Interviewer: The target is a TetR family transcriptional regulator from Desulfoluna, possibly just one domain of it.

Target sequence: MRPKDETKREAILNAAMVLINNLGLAHTSMSKIAREAGVSPATIYIYFENKDHLLLTLYIEVKREMSRAILDSLDDELDIRDAFRLMWENLYAYYLAYPDHFVFAEQFCNAPIADAVEEEEAKGFFAPFTHLIERGQKEGVLKQVPMELLVAFAFHPLTQLAKQHVKDGIAMDDDGLEAAFSCAWDAVAAPEA

Starting minibinder sequence: MRREFRRAIRRLTALLPEVRKNPSDYVSVMVIIFLLREIIESEDPESAEEYARLATSYAEKLLGKDIPPELREALEAVLRLLDRFEERLRRRR

Folding the sequences together gives this model.
Amino acid sequence: MRPKDETKREAILNAAMVLINNLGLAHTSMSKIAREAGVSPATIYIYFENKDHLLLTLYIEVKREMSRAILDSLDDELDIRDAFRLMWENLYAYYLAYPDHFVFAEQFCNAPIADAVEEEEAKGFFAPFTHLIERGQKEGVLKQVPMELLVAFAFHPLTQLAKQHVKDGIAMDDDGLEAAFSCAWDAVAAPEA
Amino acid sequence: MRREFRRAIRRLTALLPEVRKNPSDYVSVMVIIFLLREIIESEDPESAEEYARLATSYAEKLLGKDIPPELREALEAVLRLLDRFEERLRRRR
């Protein structure tokens, strides 16, 4: 059940997402967002103090949704490789379903406002992911390198694979998907002990 | 219609262990599940219509493959549901 205030708030956030994807972050203003959302200029400021507040809110919402997608169907009984593959496939499906989310997130991370994001809040959404990676390192299955590097080599390239699937017609059939996962896994798996 | 979408999601989710044996089928079904969830959560008819069109596209592509009968039946039900949903959106314009 959503209050009336929540409906207008959601419309404003959705309008911002549309405009950022179409115009870019720099060319998206509070007045344009209000017009796109079908609310008055005064109304948008009831919900959001300024553009930065709106963008931070949207980013947190995107990270929350991304974490839900990545962690979907994750089972504590899966071995590390199977759990890693599940999360990897889920993230790929997420990017295919929501290309506008990663377009926004990339622009947001490159803007000065990104320095204001509270690391602890975002880390909370991804705690099961973090714990799984730490377990994989403790068990000697994953490389003993900073987690940020594991994420960078295994998960970040999925944005480009999703873009290529849509734009260039590069097929991710079963063979392509297996090859892509093999590359991602080889990047993070500990050398044969 | 939200209850029908939730039922469709549960039906597809129950099939995931078998579907996951084929990674590309798994990815396609997960895309459909994510889009159906978004349709339930969406307050914006234009966004919901776009999610429905994309979900339809993925379901139709998957139905063009040799897939298990249980998955085929579930996807055909999803297409009928999406078609009714899109028709309701057109009537509200």

Designer: The structures and binding changes we discuss are all computed predictions for each variant, not measurements.

Interviewer: After R20V, S24T and M30Y, is the binder predicted to hold the target more or less avidly?

Designer: Much less avidly, with no reliable pose. In the parent, our best design so far, R20 forms a salt bridge with target E89, S24 hydrogen-bonds to target D174, and M30 rests against target D72. Valine cannot form that bridge and tyrosine may crowd the interface, but the effects can't be separated.

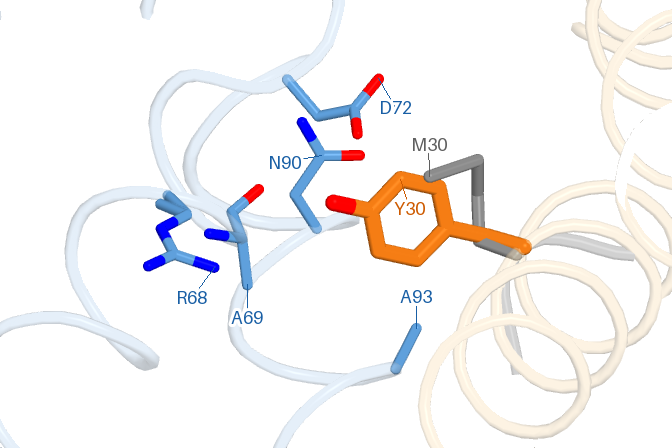
M30Y laid onto the parent's pose near target D72, N90 and A93, with the old side chain gray, the new one orange and target residues blue. These views use one predicted model apiece and draw its polar contacts as dashes; the text counts only contacts that most of the models share.

Interviewer: Should we expect the S24I, L54I mutant to be a downgrade from the parent?

Designer: Yes, a large one. Isoleucine 24 touches target D173, D174 and L177 and keeps the backbone hydrogen bond, but lacks serine's hydroxyl for D174. A greasy side chain probably suits that acidic spot poorly. In helix 3, position 54 also loses its faint contact with target L96 and A97.

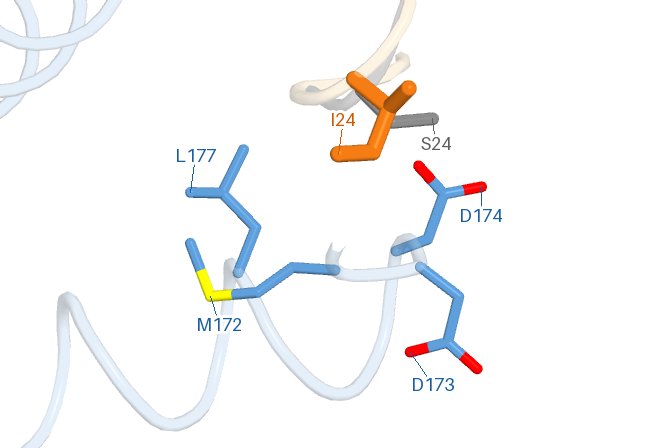
S24I beside target M172, D173, D174 and L177.

Interviewer: Describe the change in predicted affinity from M30K, E50D and L54R.

Designer: It rises sharply, and this becomes the parent. In helix 2, K30 forms a salt bridge with target D72, which methionine merely touched. R54 hydrogen-bonds to the backbone of target L96 and A97, where leucine hardly reached. Position 50 has no lasting contact either way, so the new basic residues are the likelier contributors.

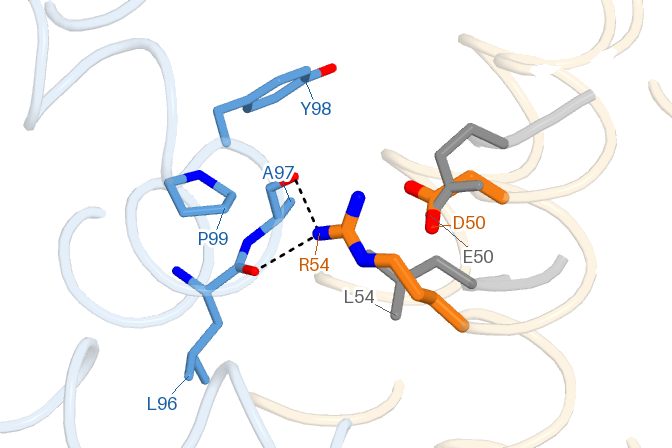
L54R and E50D with target L96, A97, Y98 and P99.

Interviewer: With E38S and Y58H, does modelled binding get tighter or looser?

Designer: Tighter, it seems, so both substitutions carry forward. Serine 38 keeps glutamate's hydrogen bond to target Y98 without the charge, which in the starting design lies near target E65. Histidine 58 gives up tyrosine's contacts with target G169 and I170 and only grazes L96. Less repulsion might explain the gain, though neither change is tested alone.

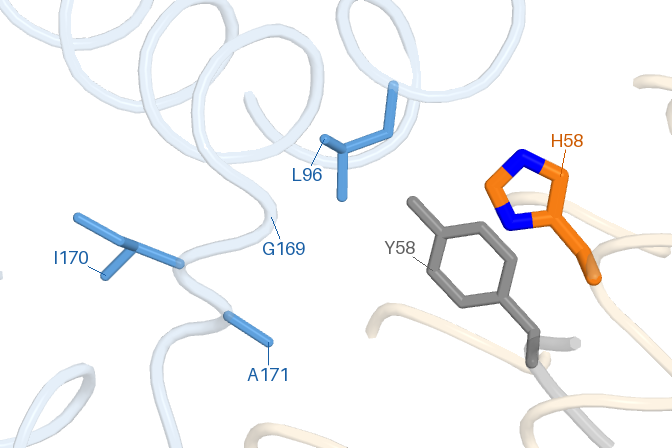
Y58H with target L96, G169, I170 and A171.

Interviewer: Do the predictions make K30I with L35N a step down?

Designer: Yes, a steep one, and no convincing complex emerges. Isoleucine cannot reproduce K30's salt bridge to target D72 or its hydrogen bond to S73. Asparagine puts a polar amide where L35 lies against target A97 and Y98.

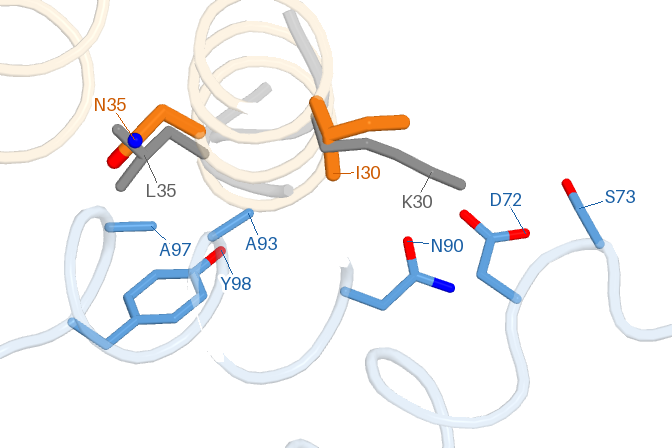
K30I and L35N with target D72, S73, A97 and Y98.

Interviewer: What happens to predicted affinity with R37H, S42A and D44S?

Designer: It falls. Histidine 37, shorter and mostly neutral, loses arginine's salt bridge to target D72. In the loop after helix 2, position 44 loses its hold on target E10 and A11, and position 42 its slight touch on E10. Any of these losses could contribute.

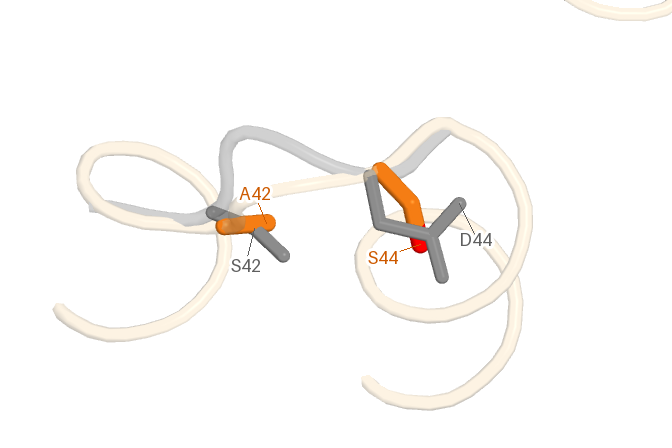
D44S and S42A, with the old binder laid onto the new pose and no target residue close enough to draw.

Interviewer: After N22R, K30T and H58F, is binding expected to be more or less avid?

Designer: Apparently neither, so the parent stays. Threonine 30 trades lysine's polar bonds for contact with target A93. Meanwhile, R22 turns a hydrogen bond with target D174 into a salt bridge, and F58 settles against target L96. Gains may offset losses, but evidently lysine at 30 is not indispensable.

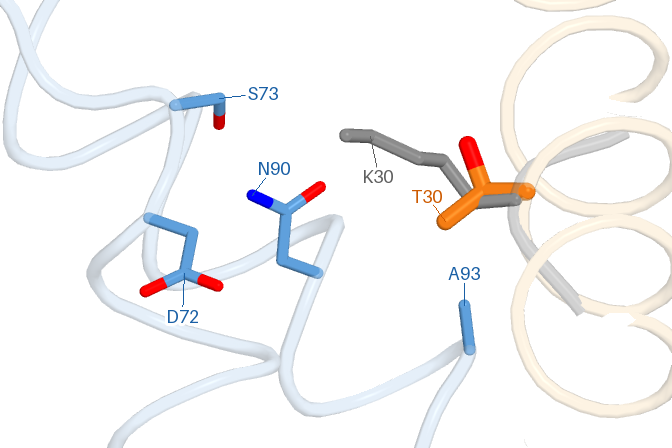
K30T with target D72, S73, N90 and A93.

Interviewer: Is the F34D, E41L, E43K mutant a predicted downgrade?

Designer: Yes, a severe one. F34, in helix 2, nestles among target A69, D72, A93, Y94 and Y98. Aspartate keeps Y98 and finds a salt bridge to target R68, but leaves the rest of this largely nonpolar patch uncovered. L41 loses glutamate's bridge to R68, while K43 preserves the loop's contacts. I suspect the missing ring matters most.

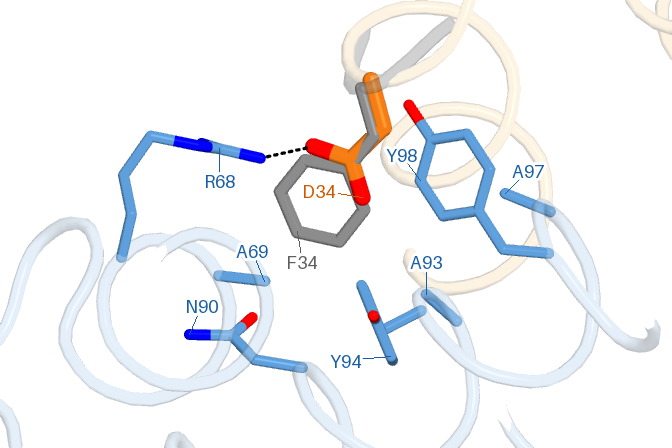
F34D with target R68, A69, A93, Y94 and Y98.

Interviewer: How does computed affinity respond to L35N and E43H?

Designer: It drops steeply. Asparagine 35 only skims target A97 and Y98. Histidine 43 touches target T7 but loses the E6 contact and the backbone hydrogen bonds to T7 and E10. Both mutants carrying L35N fare badly, suggesting a need for nonpolar bulk there, though each has another substitution.

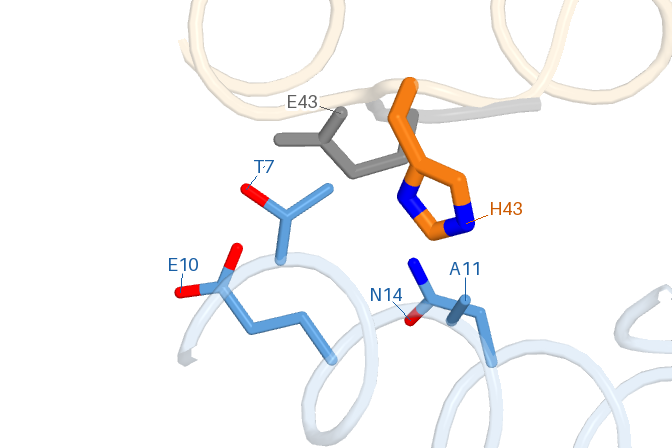
E43H with target T7, E10, A11 and N14, the old binder laid onto the new pose.

Interviewer: Do F34V and D44Q strengthen or weaken predicted binding?

Designer: They weaken it greatly. Valine 34 reaches only target A97 and Y98, whereas Q44 still contacts target E10 and A11 and hydrogen-bonds to the backbone of T7. With the loop still engaged, I infer that being hydrophobic is not enough at 34, and that size matters too.

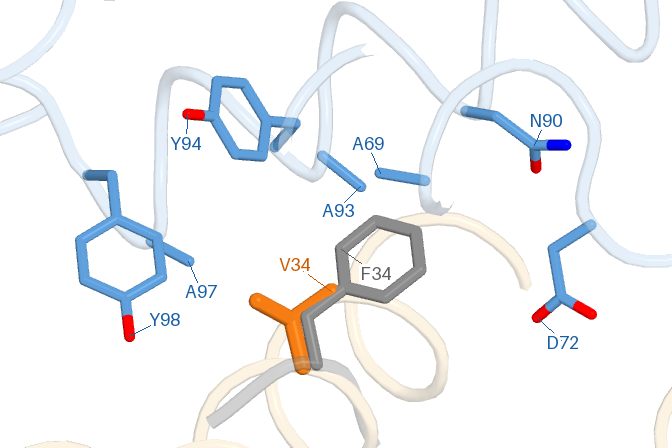
F34V with target A69, A93, Y94, A97 and Y98.

Interviewer: Should K30Y with R37Y be considered a downgrade in the predictions?

Designer: Yes, a major one, with no trustworthy binding pose. Both parent residues form salt bridges with target D72. Tyrosines remove those positive charges and add rigid bulk, either of which could spoil the fit.

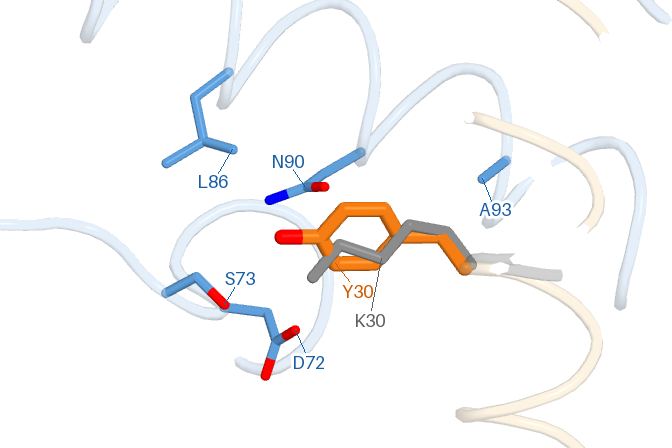
K30Y laid onto the parent's pose near target D72, S73, N90 and A93.

Interviewer: Describe the change in predicted affinity from P23K and S42K.

Designer: It holds steady, and the parent stays. At the start of helix 2, K23 keeps proline's contacts with target D174 and L177, loses E178, and adds a backbone hydrogen bond to D174. Binder N22 and S24 lose their bonds to D174, so this end seems able to rearrange. Like serine, K42 only brushes target E10.

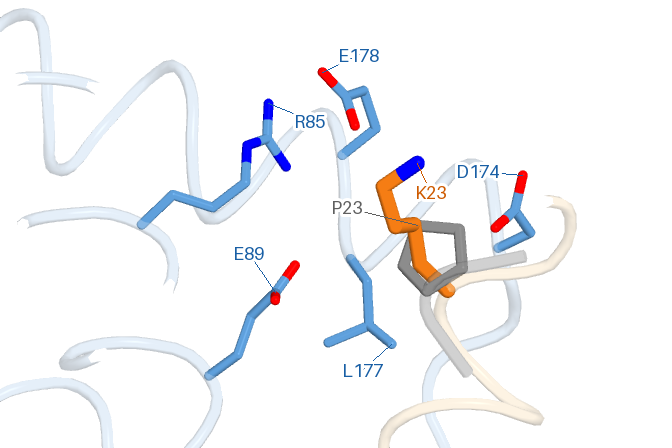
P23K with target R85, E89, D174, L177 and E178.

Interviewer: After N22H and Y51W, does the modelled binder hold on more or less avidly?

Designer: Neither, it appears, so they aren't kept. Histidine 22 hydrogen-bonds to target D174 as asparagine does, and tryptophan 51 leans on target Y98 as tyrosine does. Each preserves the chemistry of the contact.

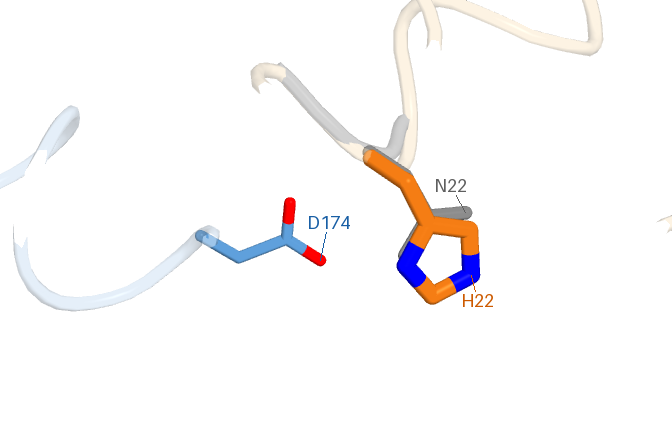
N22H beside target D174.

Interviewer: Would you expect V27P, K30R and F34N to be a step down?

Designer: Yes, a long way down, and the pose becomes unreliable. V27 sits against target Y92 and A93, and proline there may distort helix 2. Asparagine 34 removes the ring from the nonpolar patch. Arginine 30 keeps the charge that suits target D72, but can't be judged in this company.

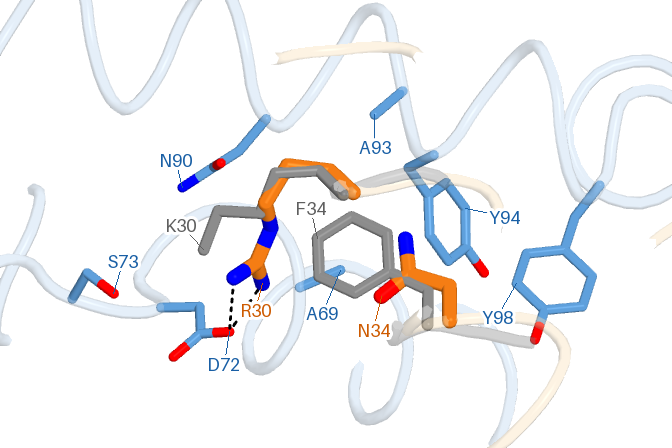
F34N and K30R with target A69, D72, S73, A93, Y94 and Y98.

Interviewer: What do N22E, E41I and Y51F do to predicted affinity?

Designer: They lower it. Glutamate 22 replaces a hydrogen bond to target D174 with likely repulsion. Isoleucine 41 escapes the like charge of target E65 but loses the bridge to R68, and F51 no longer stays against target Y98. Binder R20 also loses its bridge to target E89, so the cost may be shared.

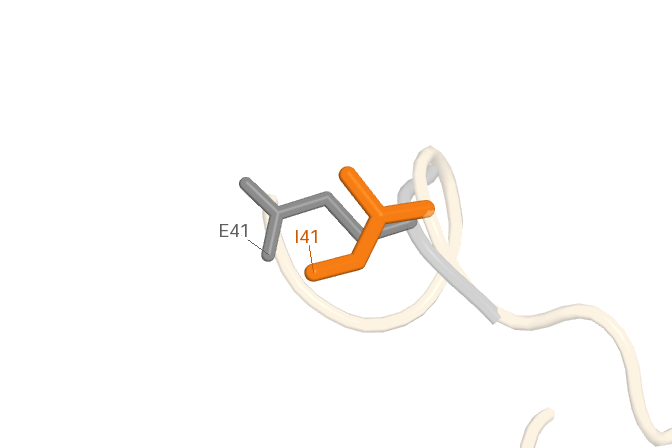
E41I, with the old binder laid onto the new pose and no target residue close enough to draw.

Interviewer: With F34Y and E43T, is predicted binding more or less avid?

Designer: Less avid, it seems. Tyrosine 34 retains target A93, Y94 and Y98 and adds A97, but loses A69 and D72, perhaps shifting to accommodate its hydroxyl. Threonine 43 touches target A11 and gives up the backbone hydrogen bonds to T7 and E10.

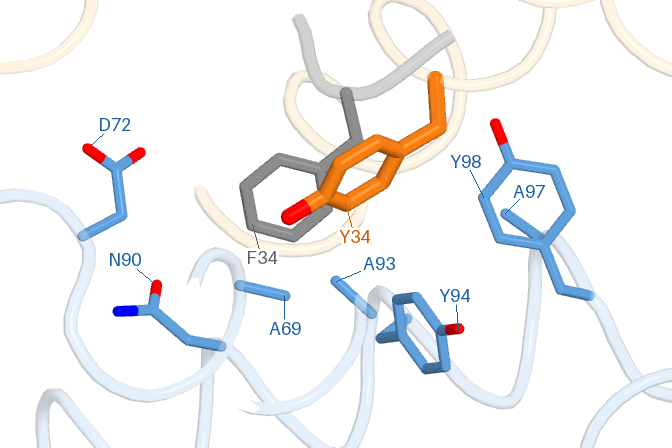
F34Y with target A69, D72, A93, Y94, A97 and Y98.

Interviewer: Is the E43L, R54Y mutant a downgrade, as modelled?

Designer: Yes, a downgrade. Leucine 43 keeps most of the loop's contacts with target E6, T7 and E10. Tyrosine 54 makes no lasting contact, forfeiting arginine's hydrogen bond to the backbone of target A97 and its salt bridge to D100. That makes position 54 the likelier cause.

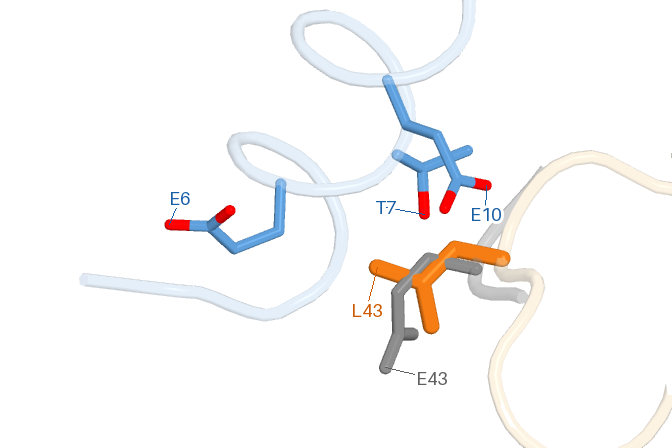
E43L with target E6, T7 and E10.

Interviewer: Which design comes out best overall?

Designer: The one carrying M30K, E38S, E50D, L54R and Y58H. It is predicted to bind far better than the starting design, with a confidently modelled interface.

Final sequence: MRREFRRAIRRLTALLPEVRKNPSDYVSVKVIIFLLRSIIESEDPESAEDYARRATSHAEKLLGKDIPPELREALEAVLRLLDRFEERLRRRR

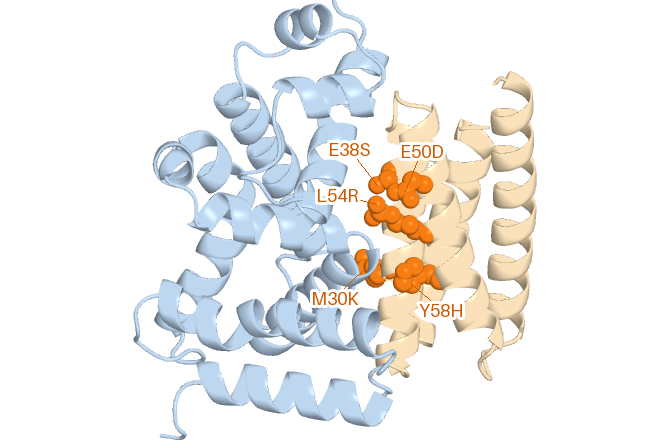
The final complex, with the target pale blue, the binder pale orange and side chains that differ from the start as orange spheres.

Interviewer: What does this target want from a binder?

Designer: Substitutions come in groups, so single positions are judged by inference. The predictions favor a nonpolar face on binder helix 2, with V27, V31, L35 and especially F34 covering the target's surface around A93, A97 and Y98. Around it they favor positive charge: K30 and R37 toward target D72, and R54 toward target D100 and the A97 backbone. A small, neutral serine suits binder position 38.

At one end they favor hydrogen-bond donors at binder 22 and 24, facing target D174. At the other, they favor keeping the backbone of binder 43 and 44 against target T7 and E10. Binder positions 23 and 42 appear tolerant.

The things to avoid are small or polar replacements for binder F34 or L35, tyrosine at 30, proline at 27, an acid at 22, a greasy residue at 24, and removing both positive charges beside target D72.